The surface this binder covers is a long, helical face of a WXG100 family type VII secretion target from Kutzneria. Leucines, isoleucines, valines and alanines run along it, joined by a methionine and aromatic rings, with polar and acidic side chains among them.

The target sequence is: MSDYSMELHVVEDISQSIQAVANHLNQVGETLSQQVKQHTNEFEGDTKNAFVQVEAQYEQAHETMTNDLALAQRDLEDIRNHILEAERVGSSKWGV

Our starting point is an 88-residue minibinder: VSEDEFDEAAFERLLRAFVRQARAGRSGDFEPLERHMPDFTPNERNLVRVLALNPDVVPIELGIEILRKIAEVGFLRERVARLRRRFR

Folding the sequences together gives this model.
């Protein structure tokens, strides 16, 4: 059993974790939106603006985190390709 | 065994200490969280700051969940960075 098989499992585990965290970020955003709607119907002025500001800051951080996770997925694809190329080169040396 | 596991209990203690500091009227300070989470981005720091300055806007459980997700993103970035260095 090759070392590359274990390394590919690590890549897949991280990729699955990235997808799960991205989904959870969306779920947190929906929960926050519900909290904001509940409280903005009850309050006005500075208190309402505080809830709106918290939601806006979450949206900005969520976009950045989602972009970072997409970049991490891109890096994992590059790593997978390096692992597969190293495995291919190692196998071809027996065909000389 | 794995040192990569997220220590939820330790992180929750840090979050509670942070929220307590903010409720006492002190400026939000990332230092305890940054020792565990060195890679907070500016938008992540701003979010934590806004949550600390407005402690009554969200339930504490939602605030803890938000900080947990920030930490999980950071851990995933670091895991991928370590792996990328190995396969340069």
């Amino acid at each position: 059993m090759s070392d590359y098989s274990m390394e590919l499992h690590v890549v897949e585990d991280i990729s699955q974790s990235i997808q799960a965290v991205a989904n959870h970020l969306n779920q947190v955003g929906e929960t926050l939106s519900q909290q904001v709607k509940q409280h903005t119907n009850e309050f006005e002025g500075d208190t309402k603006n505080a809830f709106v500001q918290v939601e806006a800051q979450y949206e900005q951080a969520h976009e950045t985190m989602t972009n970072d996770l997409a970049l991490a997925q891109r890096d994992l694809e590059d790593i997978r390709n390096h692992i597969l190329e190293a495995e291919r080169v190692g196998s071809s040396k027996w065909g000389v | 065994v794995s040192e990569d596991e997220f220590d939820e209990a330790a992180f929750e203690r840090l979050l509670r200490a942070f929220v307590r500091q903010a409720r006492a009227g002190r400026s939000g300070d990332f230092e305890p969280l940054e020792r565990h989470m060195p890679d907070f981005t500016p938008n992540e720091r701003n979010l934590v700051r806004v949550l600390a300055l407005n402690p009554d806007v969200v339930p504490i459980e939602l605030g803890i969940e938000i900080l947990r997700k920030i930490a999980e993103v950071g851990f995933l970035r670091e895991r991928v960075a370590r792996l990328r260095r190995r396969f340069r």

The binder meets this face mainly through helices 3 and 4 and the loop between them. All structures and outcomes here are computed rather than measured, so experiments might tell a different story. Each trial edits the working design, the best binder so far, and is compared with it.

Is binding to the target worse or better with E44V and R77Y? Far worse, by prediction. In the starting binder, Glu44 on helix 3 rests against target Met65, close to the like charge of target Asp68, while Arg77 on helix 4 forms a salt bridge with that aspartate. The edited binder cannot be placed reliably on the target, so we have no new contacts to read and cannot blame either edit alone.

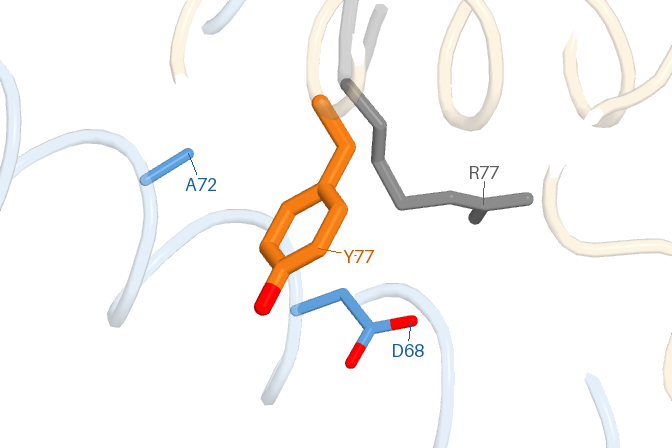
R77Y is shown near target Asp68 and Ala72, with the old side chain gray, the new one orange and target residues blue. Only one of the repeated predictions is pictured each time, with dashes for its possible hydrogen bonds; some don't hold up in repeat predictions, and the text doesn't count them.

If you tried R79Q and R84Y, both on helix 4, what would you anticipate? The prediction is a steep decline in binding. Binder Arg79 lies against target Ile14, which the shorter glutamine only grazes. Tyrosine at 84 retains contact with target Asp75 and Ile79 but gives up the salt bridge to Asp78, and binder Val80 loses target Asp75. Thinner packing and the missing charge pair may both contribute.

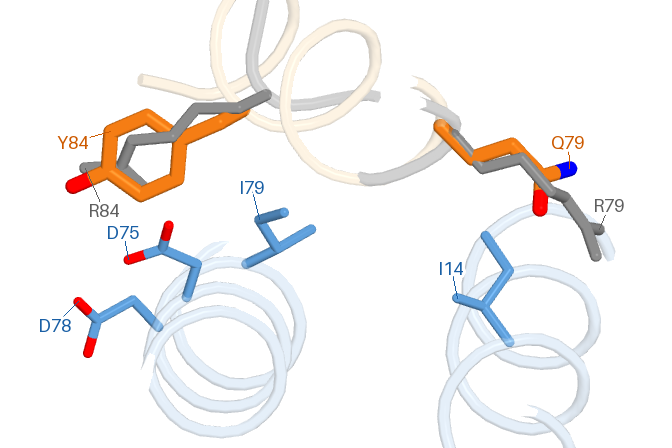
R84Y and R79Q are shown with target Ile14, Asp75, Asp78 and Ile79.

Can you tell me whether E44H improves or worsens binding? It is predicted to worsen it. Removing a negative charge near target Asp68 sounds attractive, but the histidine finds no stable partner, whereas the glutamate leaned on target Met65. Nearby, binder Asn43 and Leu47 lose target Ala61, and Asn43 loses its hydrogen bond to target Thr64. The packing seems to be worth more than relief from repulsion.

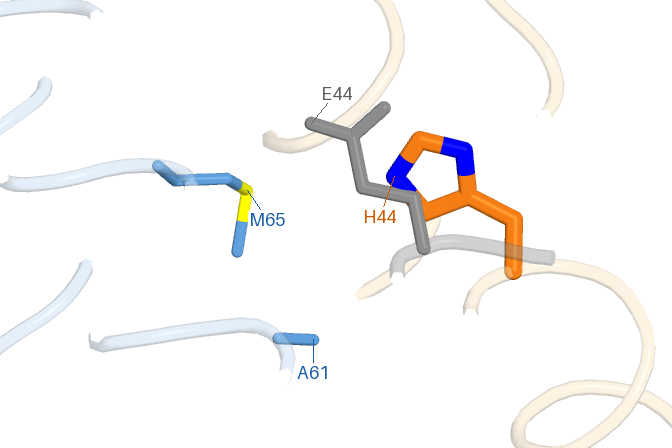
E44H is shown with target Ala61 and Met65.

True or false: the loop edits N54Y and V57W strengthen binding. False; predicted binding gets weaker. Tyrosine at 54 settles onto target Ala50 and Val54, which the asparagine only brushed. Tryptophan at 57 keeps target Ala50 and Phe51 but trades Val54 for Thr47, and binder Glu65 gains target Val28. These contacts do not explain the decline, though the large rings may be awkward for the loop to accommodate.

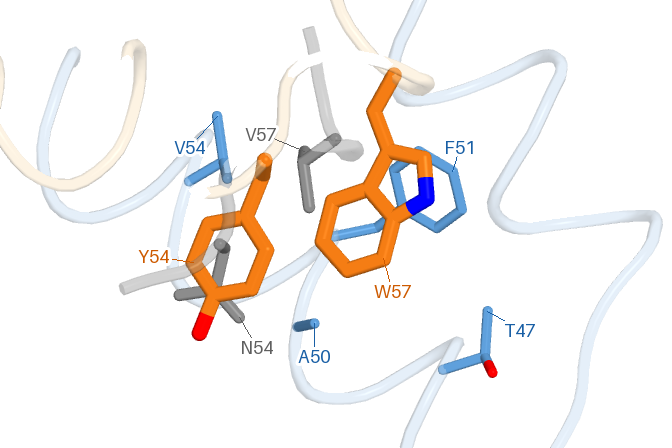
V57W and N54Y are shown with target Thr47, Ala50, Phe51 and Val54.

How does E72H alter the way the binder recognises the target? Predicted recognition is about the same. On helix 4, histidine sits against target Val21 just as glutamate did, suggesting that this contact needs no negative charge. Binder Glu65 picks up a hydrogen bond to target His24 without evident benefit, and the edit is not kept.

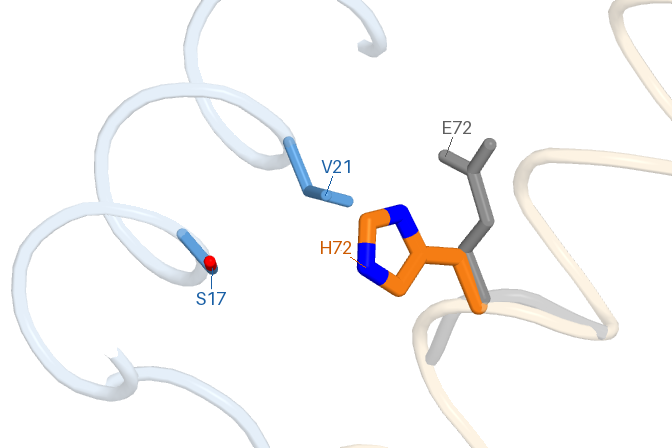
E72H is shown with target Ser17 and Val21.

How does I66L change affinity for the target? It probably lowers it, according to the prediction. Both side chains reach from helix 4 to target Val28 and Tyr58, so the partners alone offer no explanation. Isoleucine branches closer to the backbone than leucine, and that shape may fit this spot more snugly. The starting binder remains the working design.

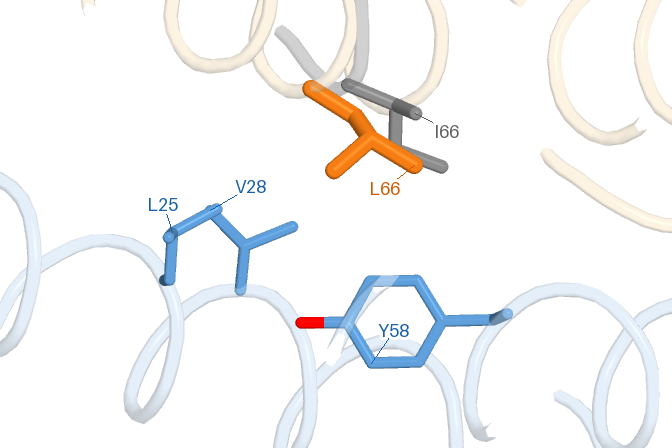
I66L is shown with target Leu25, Val28 and Tyr58.

Is binding worse or better with N46D and G63S? Better, by prediction, and both edits enter the working design. On helix 3, aspartate at 46 lies against target Gln57 as asparagine did, while position 63 on helix 4 has no lasting target contact before or after. Binder Glu65 now touches and hydrogen-bonds to target His24, and binder Val80 loses target Asp75. Replacing a flexible glycine might steady the helix, but we cannot assign the gain to either edit.

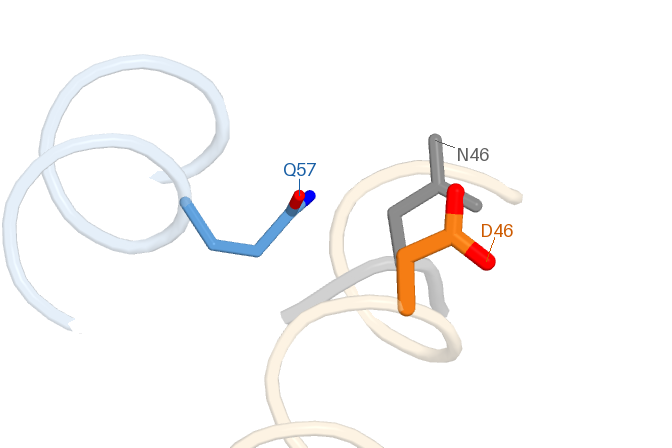
N46D is shown with target Gln57.

If you tried L47N in this new working design, what would you expect? A large decline in computed binding. From helix 3, binder Leu47 spans target Gln57, Tyr58 and Ala61; asparagine holds only Ala61. Binder Val50 also loses target Gln53 and Val54, and binder Asn43 its hydrogen bond to target Thr64, although binder Leu62 gains target Leu32. A polar amide appears to be a poor substitute for leucine on this hydrophobic patch.

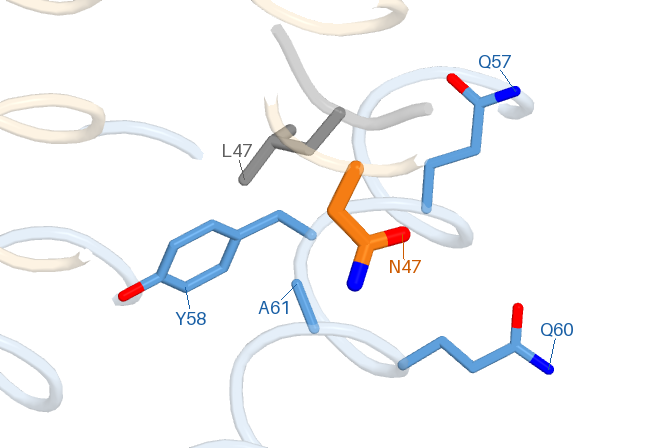
L47N is shown with target Gln57, Tyr58, Gln60 and Ala61.

Can you tell me whether P59Y with R77E improves or worsens binding? The pair is predicted to worsen it greatly. In the binder's loop, Pro59 skims target Gln35, while tyrosine makes no consistent contact. Position 77 still touches target Asp68, but a salt bridge becomes a meeting of negative charges. Binder Glu72 loses target Val21, while binder Leu62 and Arg84 gain target Leu32 and Asp78, respectively. Repulsion is a plausible cause, though the loop edit may share the blame.

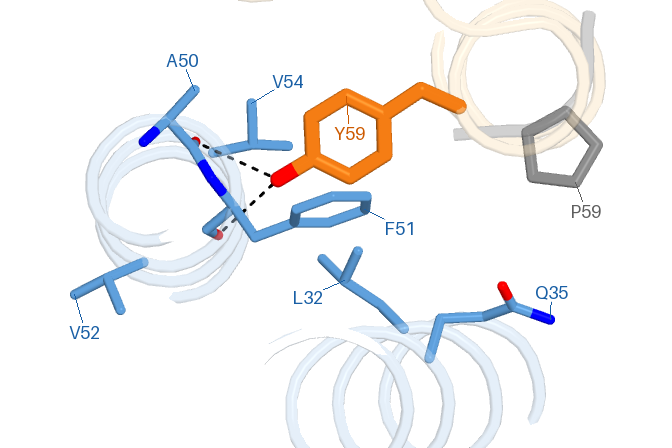
P59Y is shown with target Leu32, Gln35, Ala50, Phe51, Val52 and Val54.

True or false: V57E with P59A strengthens binding. False; modelled binding is much weaker. Binder Val57 nestles against target Ala50, Phe51 and Val54, and glutamate abandons that patch. The binder shifts, bringing its Ala59 onto target Phe51 and its Leu62 onto target Leu32 and Gln35, while its Leu47 loses target Tyr58. Placing a charge against a nonpolar surface is costly, which may account for the rearrangement.

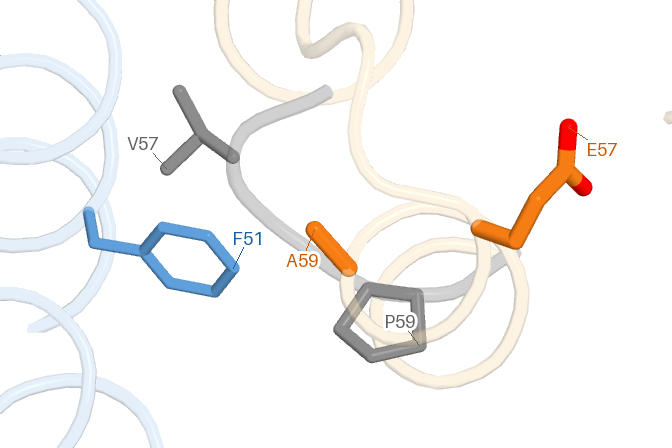
V57E and P59A are shown with target Phe51, with the old binder laid onto the new pose.

How do L51E and L76Y alter recognition of the target? Predicted recognition worsens sharply. Position 51 on helix 3 only brushes target Val54 either way, and tyrosine at 76 on helix 4 keeps leucine's partners, target Ser17, Ile18 and Val21. Binder Glu65 lets go of target His24, while binder Lys69 and Arg84 gain target Leu25 and Asp78, respectively. The contacts leave so large a drop unexplained; crowding by the ring or a poorly placed charge could contribute.

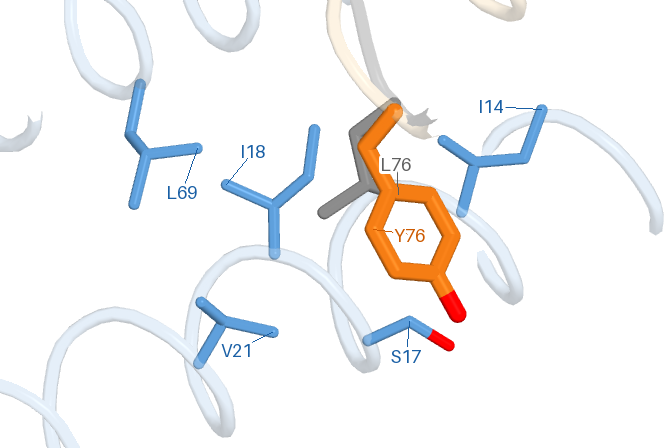
L76Y is shown with target Ile14, Ser17, Ile18, Val21 and Leu69.

How do L47F and F87I change affinity? They are expected to lower it substantially. Phenylalanine at 47 keeps target Gln57 and Tyr58 but exchanges Ala61 for Val54. In the binder's tail, Phe87 lies against target Glu7, Ile79 and Ile83, with a backbone hydrogen bond to His82; isoleucine retains only Ile83. Binder Val57 also loses target Val54, and hydrogen bonds to target Thr64 and His24 disappear. Either edited site could be responsible.

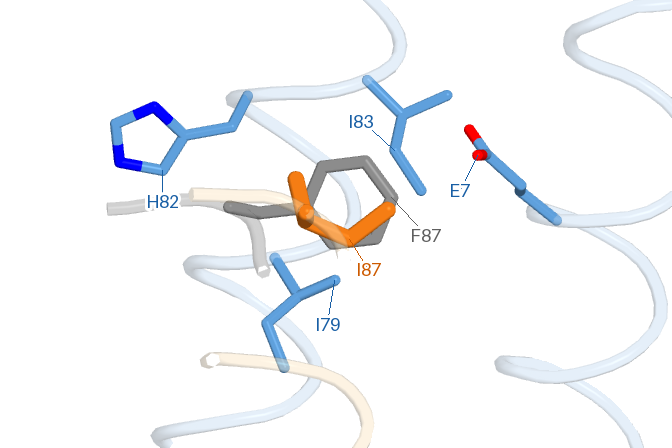
F87I is shown with target Glu7, Ile79, His82 and Ile83.

Is binding worse or better with P59D and E72R? Neither; the prediction is about the same, and the pair is set aside. Aspartate at 59 grazes target Gln35 much as proline did. Arginine at 72 replaces firm contact with target Val21 by a light touch on Ser17 and Val21, while binder Leu62 and Lys69 gain target Leu32 and Leu25, respectively. Tolerance of such different side chains suggests that both positions are peripheral.

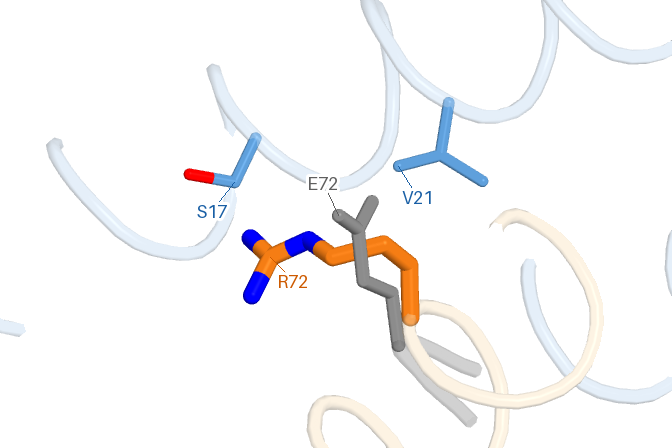
E72R is shown with target Ser17 and Val21.

If you tried R77I, what outcome would you anticipate? Essentially no change in predicted binding, so arginine stays. The salt bridge to target Asp68 goes, but isoleucine still rests on that residue and also reaches target Leu69. Elsewhere, binder Val57 loses target Val54. The charge pair looks dispensable, perhaps because new hydrophobic contact makes up for it.

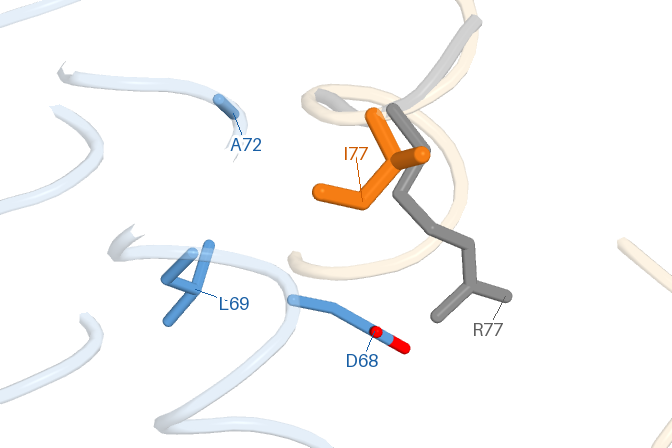
R77I is shown with target Asp68, Leu69 and Ala72.

Can you tell me whether F87Y improves or worsens binding? Neither; it looks neutral in the prediction and is not carried forward. Tyrosine preserves the ring's contacts with target Glu7, Ile79 and Ile83. It adds a hydrogen bond to Glu7, while the backbone bond to target His82 is lost. The shared aromatic ring probably does most of the work.

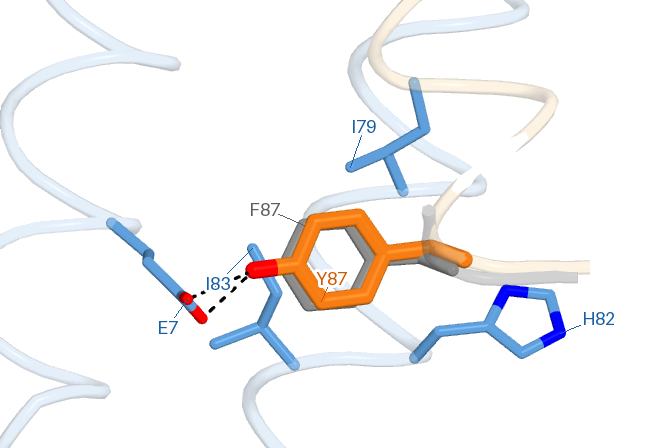
F87Y is shown with target Glu7, Ile79, His82 and Ile83.

True or false: V57T strengthens binding. False; computed binding is essentially unchanged, and valine stays. Threonine holds on to target Phe51 and Val54, though not Ala50. Binder Lys69 gains target Leu25, and binder Glu65 no longer nestles against target His24. Threonine has nearly the size and branched shape of valine, which may be why its hydroxyl is tolerated.

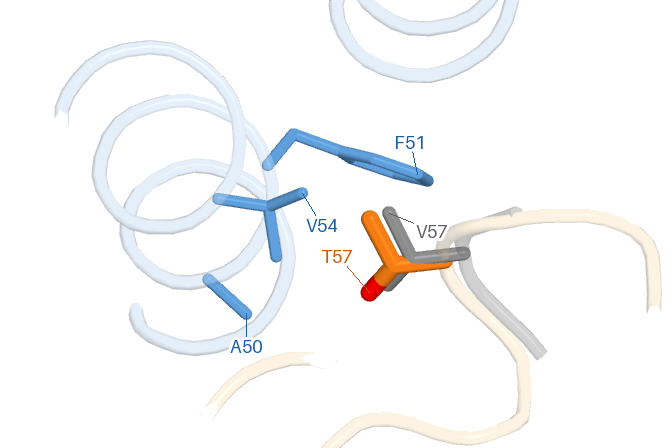
V57T is shown with target Ala50, Phe51 and Val54.

How does F87A alter the way the binder recognises the target? Recognition is predicted to worsen. Alanine scarcely reaches target Ile79 and loses Glu7, His82 and Ile83. Farther away, binder Glu65 releases target His24 and binder Lys69 gains target Leu25. Because this edit comes alone, it gives us cleaner evidence that the ring contributes, probably by covering the target's isoleucines.

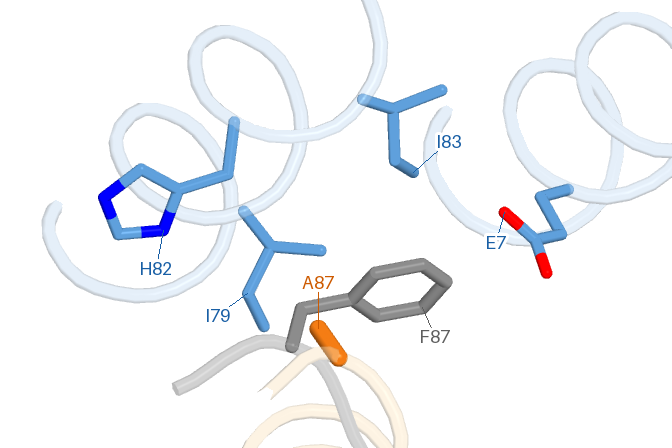
F87A is shown with target Glu7, Ile79, His82 and Ile83.

How does N43E change affinity for the target? It is predicted to raise it greatly, and the edit joins the working design. On helix 3, binder Asn43 touches target Ala61 and hydrogen-bonds to Thr64. Glutamate gives up that bond, keeps Ala61 and extends to target Gln60, while binder Lys69 gains target Leu25. The longer side chain may lie better along the target helix, but no salt bridge appears at this position, and the contacts only partly explain the size of the gain.

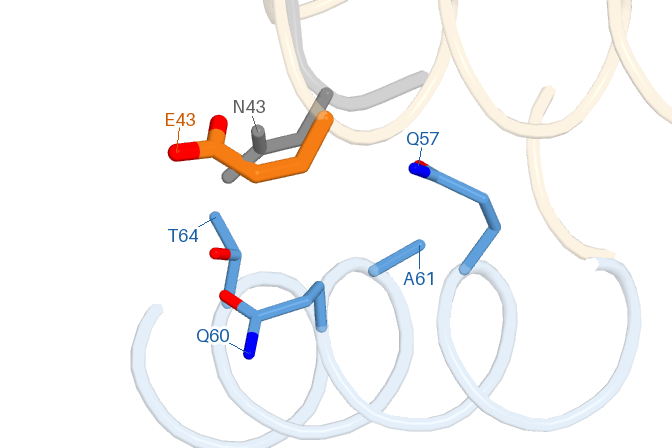
N43E is shown with target Gln57, Gln60, Ala61 and Thr64.

The best design overall carries N43E, N46D and G63S. It is predicted to bind far better than the start, with a confidently modelled interface.

Its sequence is: VSEDEFDEAAFERLLRAFVRQARAGRSGDFEPLERHMPDFTPEERDLVRVLALNPDVVPIELSIEILRKIAEVGFLRERVARLRRRFR

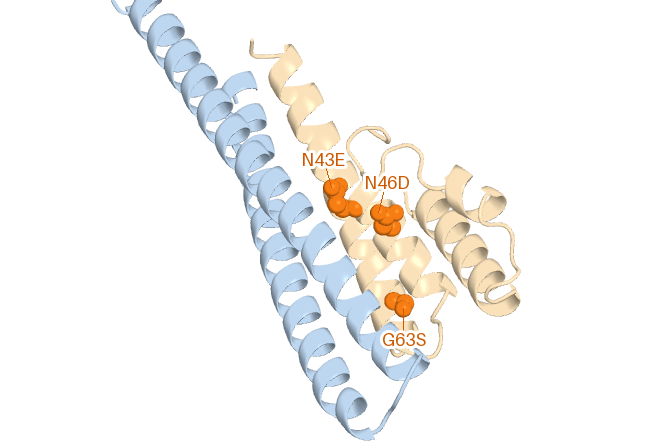
The whole final complex is shown with the target pale blue, the binder pale orange and the side chains that differ from the start as orange spheres.

So what does this target want from a binder? The predictions favor closely fitted hydrophobic side chains along its face: leucine at binder position 47 against target Tyr58 and Ala61, isoleucine at 66 against target Val28 and Tyr58, and an aromatic ring at 87 over target Ile79 and Ile83. At 57 they favor a small branched residue, valine or threonine, beside target Phe51. Binder Val50, Ile70, Val73, Val80 and Leu83 extend this strip, though no trial tests them.

Among the polar positions, the predictions favor glutamate at binder 43, retaining glutamate at 44, and aspartate at 46 together with serine at 63. Position 77 accepts arginine or isoleucine opposite target Asp68, and 72 is permissive. They disfavor asparagine at 47, removing the ring at 87 and even the modest switch to leucine at 66. With less certainty, since those edits come in pairs, they also argue against acids at 51, 57 or 77, and against bulky rings at 47, 54, 57, 76 or 84.